Side-chain changes in a minibinder for an ABC transporter ATP-binding protein

The target was an ABC transporter ATP-binding protein, with this sequence: MPDLLIEGAAVTRRFQQGDMDVYALRPASFQVRSGDRIALLGPSGSGKSTLLHLMADLDRPSTGQLTWPALGPSGALRPKHIGMVFQAPSLIPTLSAVENVEVPLRLVGGVSRPREVAMQMLELLGLTAVADKLPDELSGGQAQRVALARAVVLKPRLVLADEPTGQLDQPTARQTIETLLNSIDGSDAALVIATHDPMVAERMKVTWLMDHGTLRAPQIGCANDQAVA

The starting binder, which served as the first reference, was: MSKEEKRILQTVADFIYERLKEIEEFSDPEYREEIEEYIEEFEYFADNDIGDFSEEEVEILKQYFDFFIDIVAFLRERRR

The two are predicted to dock like this:
């Protein structure tokens, strides 16, 4: 039985904009389990990032219950148990590529030779040649793969990616998605990718649909990803 | 700790402090006191040459690192 990594029960998120409430996420119930490969598919503004940020413990629900049963309590999840990949790489500009990947290793402590561990991750992602470059010296695809390396270097059980290829050309986007999938292959890690691109969603096993803040996800026991429409 | 580890951790602390200052500019009044507490905590790191970071100090950096890398971008997109 796969471990339950995330459980949401009637989770909402609303923002007050002027005198109005805007529901970025309407009541959503969902589960993520070890080994899941989920595409969160929907148009820009549908609530994908809002839901992903809640899953990442970067935001708090307005109402409802959100827990991480197999990972631990809120506040203790990132970077060790949850890795985040954002649309913008958000590298620390005064650190080299390898130094950016070292940061999570040095923050959790107890890792011998963190530079060597970071370099091994860069090698896996084809980035050895740029390890000493600053972010300003990287292509967009290189910067995104360095951010991916940083997100997965601690081998988190959950990887959450928010439009990780949205700013990349097609060949680079394909390489980035393949690299992300390969980085967690053979582990029990789950991956949730928020995307508007159906071709990215095809690389996942299950598709969840977002539309105007409403999440449509498969129920337990009905496992046909095409029937979920 | 090594000189390299100290430099990297100091850079992380400086980065978090700068992000907190940016968040303060865009924050709603209801969050302002909480943000000021974070700024005060990280101002200590940013204003001083910390020798070796203690385990407790590294834990503080860890708790806030991913929270502040992209929270500024998040708040800017939602500033309306």
């Amino acid at each position: 039985m796969p471990d339950l990594l995330i459980e949401g029960a009637a989770v909402t998120r609303r923002f007050q904009q002027g005198d109005m409430d805007v529901y970025a996420l309407r009541p959503a119930s969902f589960q993520v389990r070890s080994g899941d490969r989920i595409a969160l598919l929907g148009p820009s503004g549908s609530g994908k990032s809002t839901l992903l940020h809640l899953m990442a413990d970067l935001d708090r629900p307005s109402t409802g219950q959100l827990t991480w049963p197999a990972l631990g309590p809120s506040g203790a999840l990132r970077p060790k148990h949850i890795g985040m990949v954002f649309q913008a790489p958000s590298l620390i500009p005064t650190l080299s590529a390898v130094e950016n990947v070292e940061v999570p290793l040095r923050l959790v402590g107890g890792v011998s030779r963190p530079r060597e561990v970071a370099m091994q991750m860069l090698e896996l992602l084809g980035l050895t040649a740029v390890a000493d470059k600053l972010p300003d010296e990287l292509s967009g695809g290189q910067a995104q793969r360095v951010a991916l390396a940083r997100a997965v270097v601690l081998k988190p059980r959950l990887v959450l990616a928010d439009e990780p290829t949205g700013q990349l050309d097609q060949p680079t986007a394909r390489q980035t998605i393949e690299t992300l999938l390969n980085s967690i292959d053979g582990s029990d890690a789950a991956l949730v990718i928020a995307t508007h691109d159906p071709m990215v969603a095809e690389r996942m096993k299950v598709t969840w649909l977002m539309d105007h803040g409403t999440l449509r996800a498969p129920q337990i026991g009905c496992a046909n990803d095409q029937a979920v429409a | 700790m090594s000189k390299e580890e100290k430099r990297i951790l100091q850079t992380v602390a400086d980065f978090i402090y700068e992000r907190l200052k940016e968040i303060e500019e865009f924050s709603d009044p209801e969050y302002r006191e909480e943000i000021e507490e974070y700024i005060e905590e990280f101002e200590y790191f940013a204003d001083n040459d910390i020798g070796d970071f203690s385990e407790e100090e590294v834990e503080i950096l860890k708790q806030y690192f991913d929270f502040f890398i992209d929270i500024v971008a998040f708040l800017r997109e939602r500033r309306r």

All structures and all shifts in binding described here came from computation, not from experiment.

The first variant carried D66E, in helix 3 of the binder, where Asp66 lay against the target's Arg78. It was predicted to bind about as strongly as the reference, which was kept. Glu66 reached the target's Pro79 and Leu107, and the binder's Asp70 moved from the target's Phe86 to its Arg78. Contacts with the target's Val103 and Val108 lapsed, so gains and losses may have cancelled.

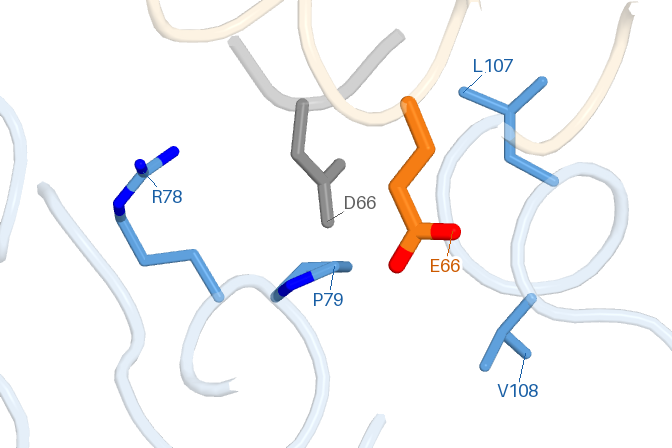
D66E near the target's Arg78, Pro79 and Leu107, with the old binder laid onto the new pose, the old side chain gray, the new one orange and target residues blue. The close-ups each come from a single predicted structure, whose polar contacts are dashed; the description keeps to bonds found in a majority of the models.

The next variant combined I8H, D70M, F74H and R78F. Ile8, in helix 1, touched the target's Leu95, Glu99 and Arg106. In helix 3, Asp70 met the target's Phe86, Phe74 met its His53, and the binder's Arg78 hydrogen-bonded to its Thr50. With these changes, the binder was predicted to hold the target far less firmly. No reliable complex emerged, leaving no contacts to show which change mattered.

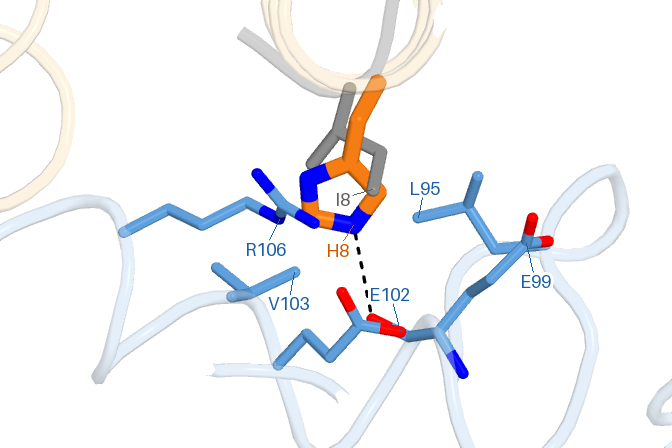
I8H beside the target's Leu95, Glu99 and Arg106.

E4K and I8L both altered helix 1. Glu4 formed a salt bridge with the target's Arg115 while lying near its like-charged Glu99, and Ile8 rested on the target's Leu95, Glu99 and Arg106. This variant was expected to bind much less tightly than the reference. Lys4 faced the positive Arg115 without finding an acidic partner, and Leu8 left Leu95 and Glu99, touching the target's Val103 and Arg106. Either loss could have contributed.

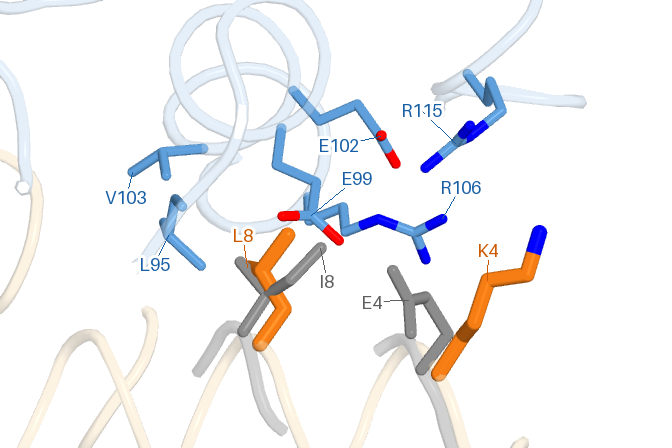
I8L and E4K with the target's Leu95, Glu99, Val103, Arg106 and Arg115.

Consider next I8P with V58I. The first replaced the isoleucine lying across the target's Leu95, Glu99 and Arg106, and the second enlarged a helix 3 valine touching its Leu107. The pair greatly worsened predicted binding and gave no trustworthy pose. Proline lacks the backbone hydrogen that a helix needs, so distortion of helix 1 was plausible, although V58I was not tested separately.

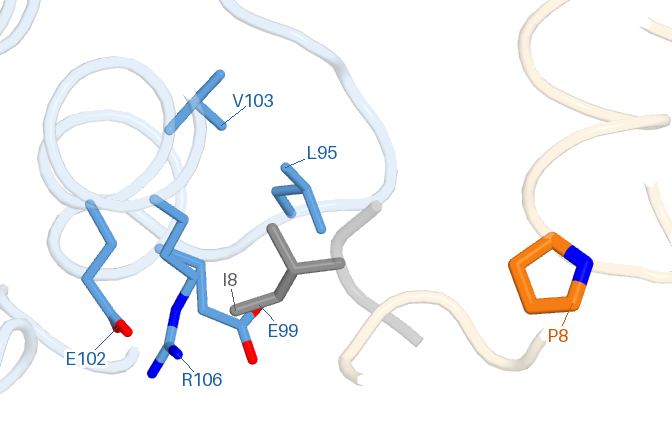
I8P, laid onto the earlier design's pose, near the target's Leu95, Glu99 and Arg106.

R7L and F67T followed. Arg7, in helix 1, made a salt bridge with the target's Glu99, whereas Phe67, in helix 3, only grazed its Leu58 and Arg78. The computed result was a large setback, and the binder could not be placed with confidence. Leucine cannot pair with a carboxylate, which suggested the missing bridge as one cause.

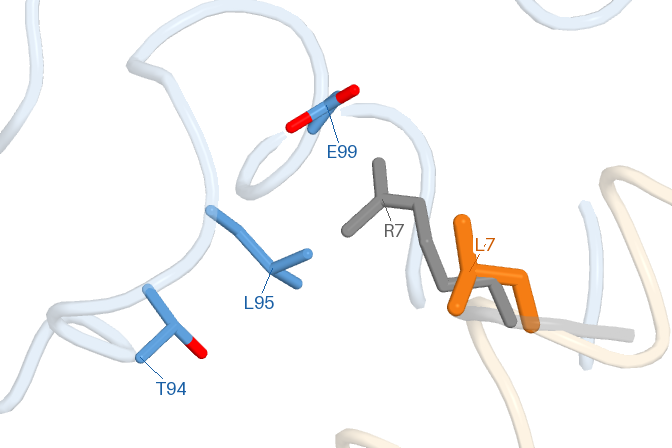
R7L near the target's Thr94, Leu95 and Glu99.

I69K and R78E put new charges on helix 3, where Ile69 touched the target's Ser90 and the binder's Arg78 hydrogen-bonded to its Thr50. This variant probably bound less strongly, according to the prediction. Lys69 merely brushed the target's Arg150, itself positive, and Glu78 found no lasting partner. Both original contacts had thus gone without a useful substitute, which may explain the decline.

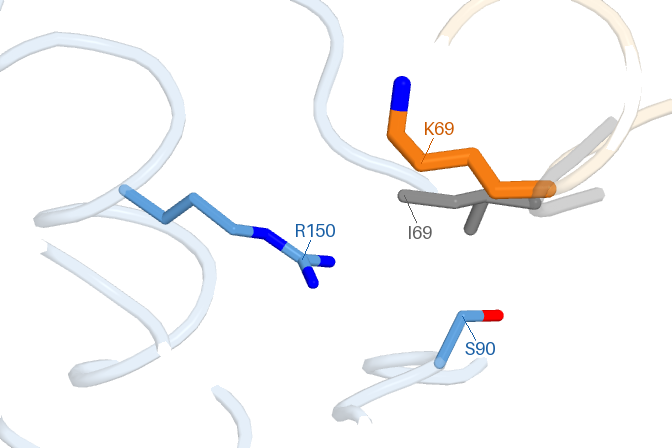
I69K with the target's Ser90 and Arg150.

Another variant joined E4R, F15I, D66E and F74N. In helix 1, Glu4 paired with the target's Arg115 and Phe15 lay on its Ile92; in helix 3, Asp66 met the target's Arg78 and Phe74 its His53. With this set, the modelled hold on the target was far weaker, and the pose was uncertain. D66E had been neutral alone, so suspicion fell on the other changes, which included the removal of two aromatic rings from the interface.

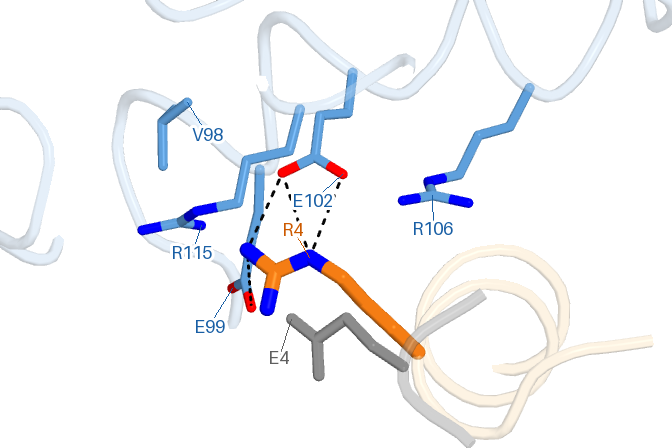
E4R among the target's Glu99, Glu102, Arg106 and Arg115.

R7F, made alone, replaced the arginine that paired with the target's Glu99. The variant was predicted to bind far less tightly than the reference, and no dependable pose was found. A phenyl ring offers bulk but neither charge nor hydrogen bonds. Taken with the earlier variant containing R7L, this implied that position 7 needed a positive partner for Glu99.

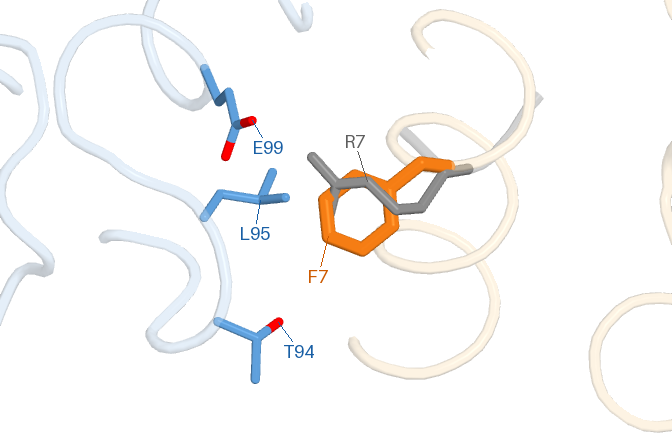
R7F near the target's Thr94, Leu95 and Glu99.

Now take I8L, K62R, F74L and R80K, each of which kept the general character of its side chain. Ile8 contacted the target's Leu95, Glu99 and Arg106, Lys62 in helix 3 its Leu107 and Val108, and Phe74 its His53; Arg80, at the binder's end, had no regular partner. Together they worsened computed binding. Leu8 and Arg62 kept the old contacts and added the target's Glu102 and Pro79, respectively, while Lys80 stayed free. Leu74, however, lost His53, making the missing ring a likely, though unisolated, cause.

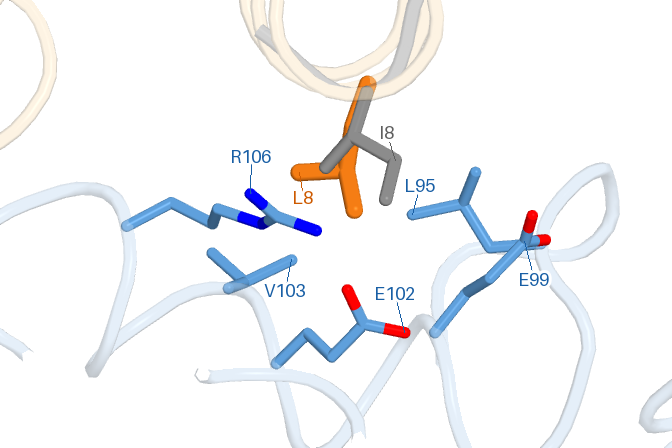
I8L with the target's Leu95, Glu99, Glu102 and Arg106.

R7A and F15V shortened two helix 1 side chains, the arginine bridging to the target's Glu99 and the phenylalanine covering its Ile92. The prediction amounted to a severe setback, with no credible arrangement of the complex. Loss of the positive charge might have sufficed, so the cost of the smaller residue at position 15 remained unknown.

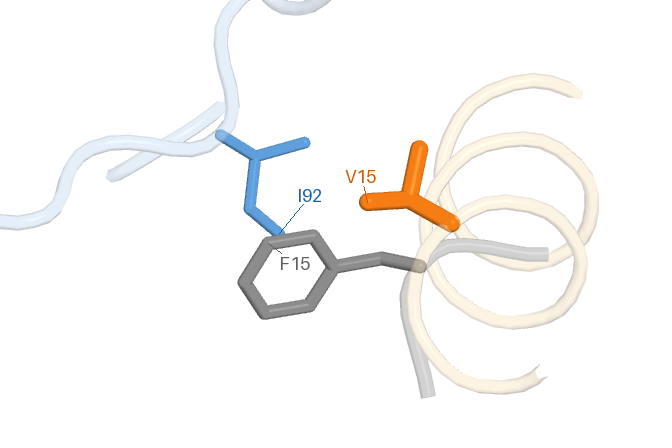
F15V, laid onto the earlier design's pose, beside the target's Ile92.

E4F was paired with I69S. Glu4 had bridged to the target's Arg115, and Ile69 had leaned on its Ser90. The variant was expected to bind much less strongly, and its position on the target was unresolved. Phenylalanine could form no salt bridge in the highly charged patch around position 4, and serine offered less packing surface than isoleucine; either might have been responsible.

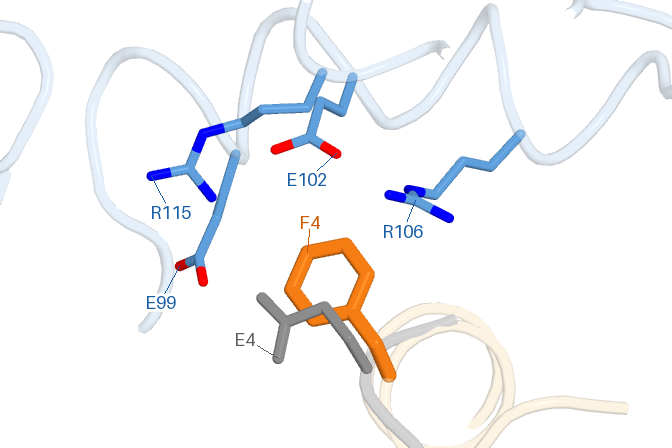
E4F among the target's Glu99, Glu102, Arg106 and Arg115.

I8D changed only the helix 1 residue seated on the target's Leu95, Glu99 and Arg106. With aspartate there, the binder held the target far less firmly in the calculation and had no well-defined pose. The change brought a negative charge to a site bordered by a leucine and a glutamate. Lost hydrophobic packing, probably compounded by repulsion, was the natural inference.

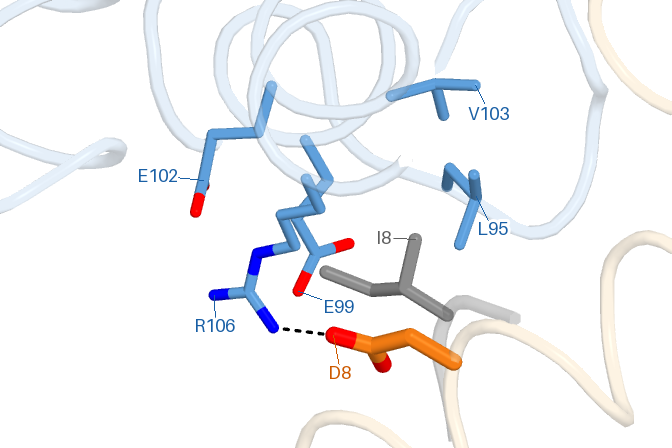
I8D with the target's Leu95, Glu99, Glu102, Val103 and Arg106.

D66A trimmed the helix 3 aspartate that lay against the target's Arg78. This variant was predicted to bind more tightly and became the reference. The binder shifted, setting Ala66 against the target's Leu107, Asp70 against its Arg78 and Phe74 against its Leu58. Contacts with the target's Val103 and Val108 were lost, and the binder's Arg78 approached the like-charged Arg13 of the target. Glu66 had also reached Leu107, without benefit, so a small, uncharged side chain probably suited this hydrophobic neighbor better.

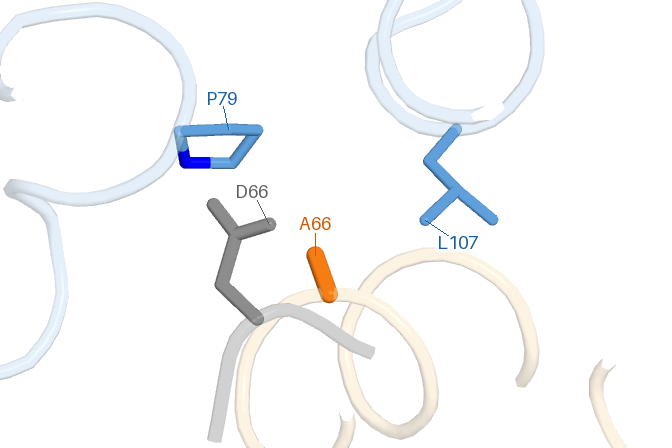
D66A beside the target's Pro79 and Leu107, with the old binder laid onto the new pose.

Consider E4R with F65A, made on the D66A background. Glu4 bridged to the target's Arg115 but lay close to its Glu99, and Phe65, in helix 3, touched its Leu107. The pair improved predicted binding, and both changes were carried forward. Arg4 formed salt bridges with the target's Glu99 and Glu102, despite the nearby positive charges of its Arg106 and Arg115. Ala65 still reached Leu107, and the binder's Ile8 and Phe67 gained the target's Glu102 and Gly75, respectively.

Arginine's long, branched tip may have engaged acids that Lys4 had missed. Yet E4R had also appeared in an earlier variant with far weaker predicted binding, and neither change was tested alone, so the credit belonged to the pair.

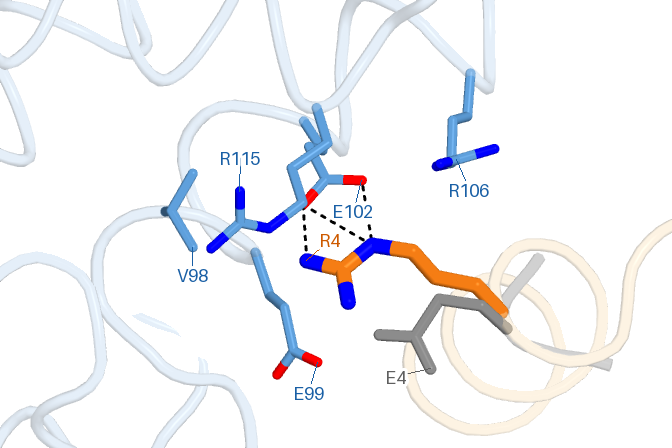
E4R with the target's Glu99, Glu102, Arg106 and Arg115.

E5Y, K62W, A66S and F67Y came next. Glu5, in helix 1, touched the target's Arg106, and Lys62 and Ala66 its Leu107, while Phe67 lay on the target's Gly75 and made a backbone hydrogen bond with its Arg78. The modelled outcome was a major setback. Tyr5 kept Arg106, Trp62 spread over Arg106 and Leu107, and Ser66 touched Leu107 and the target's Pro79, but Tyr67 only skimmed its former partners. The binder's Ala65 left Leu107, and its Glu77 lost a hydrogen bond to the backbone of the target's Ala88. Added bulk and polarity may have unsettled helix 3.

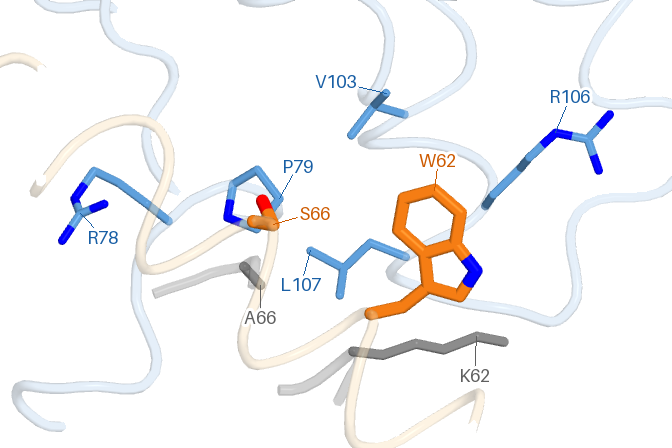
A66S and K62W near the target's Pro79, Arg106 and Leu107.

Another set comprised V12T, K62M, A73P and R78L. Val12, in helix 1, met the target's Val103, Lys62 its Leu107 and Ala73, in helix 3, its Phe86; the binder's Arg78 lay on the target's Phe15, near its Arg13. This variant was predicted to bind less strongly. Thr12 moved to the target's Ile92, the other new residues kept the old packing partners, and Pro73 added the target's Ser90. The bond from the binder's Glu77 to the target's Ala88 disappeared. These contacts did not clearly explain the result, though proline may have strained helix 3.

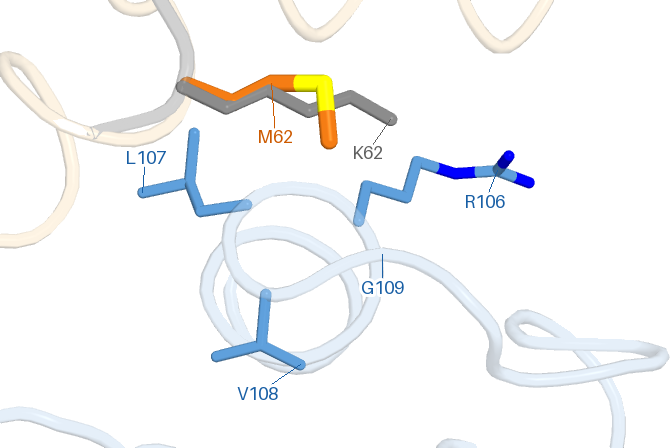
K62M near the target's Arg106, Leu107 and Val108.

R7K, V12T, F67K and I71F were also made together. Arg7 paired with the target's Glu99 and Val12 touched its Val103. In helix 3, Phe67 met the target's Gly75 and Arg78, and Ile71 grazed its Leu58 and Arg78. With these changes, the binder was predicted to hold the target more firmly, and the variant became the reference.

Lys7 kept the salt bridge and also packed against Glu99, consistent with a need for positive charge there. Thr12 met the target's Ile92 as the binder's Ile8 took up Val103. Lys67 kept the backbone hydrogen bond with Arg78, and Phe71 only brushed Leu58. The binder's loop residue Glu30 gained a backbone hydrogen bond with the target's Arg60, though near its like-charged Asp59. Because the binder's Asp70 and Glu77 lost their links to the target's Arg78 and Ala88, the net gain could not be traced to any one contact or change.

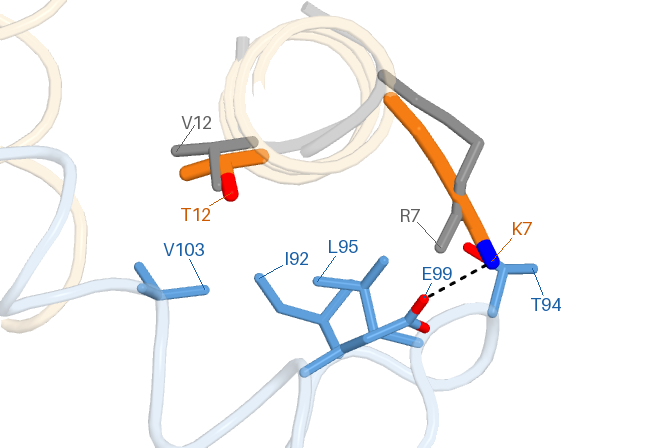
R7K and V12T with the target's Ile92, Leu95, Glu99 and Val103.

This variant was the best overall, with a confidently modelled interface and far stronger predicted binding than the starting binder. It carried E4R, R7K, V12T, F65A, D66A, F67K and I71F: MSKREKKILQTTADFIYERLKEIEEFSDPEYREEIEEYIEEFEYFADNDIGDFSEEEVEILKQYAAKFIDFVAFLRERRR

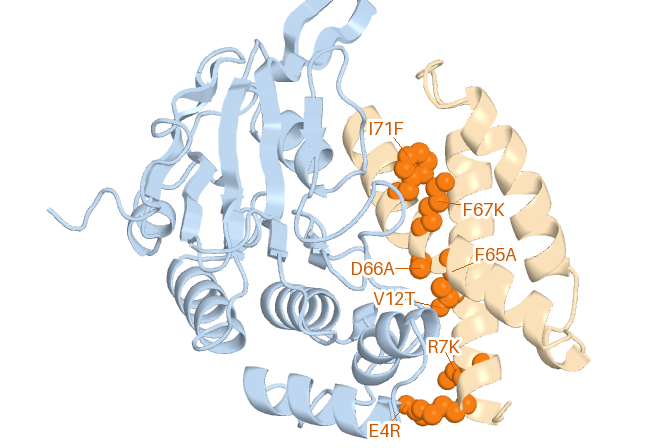
The whole final complex, with the target pale blue, the binder pale orange and the side chains that differ from the start as orange spheres.

On helix 1, the predictions favored arginine or lysine at position 7, facing the target's Glu99, and isoleucine at position 8, lying across its Leu95, Val103 and their charged neighbors. Single changes supported both preferences. With less certainty, they favored Arg4 for the target's Glu99 and Glu102, and the binder's Phe15 for its Ile92 and Pro93.

On helix 3, they favored a small nonpolar residue at position 66 against the target's Leu107, and accommodated alanine beside it at 65. Phe74 appeared worth keeping for the target's His53, Leu58 and Phe86, although it was never changed alone. The binder's Arg78 and its loop residues Glu30 and Tyr31 supplied polar contacts around the target's Arg13, Asp59 and Arg60. The predictions argued against an aromatic or other uncharged residue at position 7 and an acid at position 8 and, on evidence from combined changes only, against proline within either helix or loss of the rings at positions 15 and 74.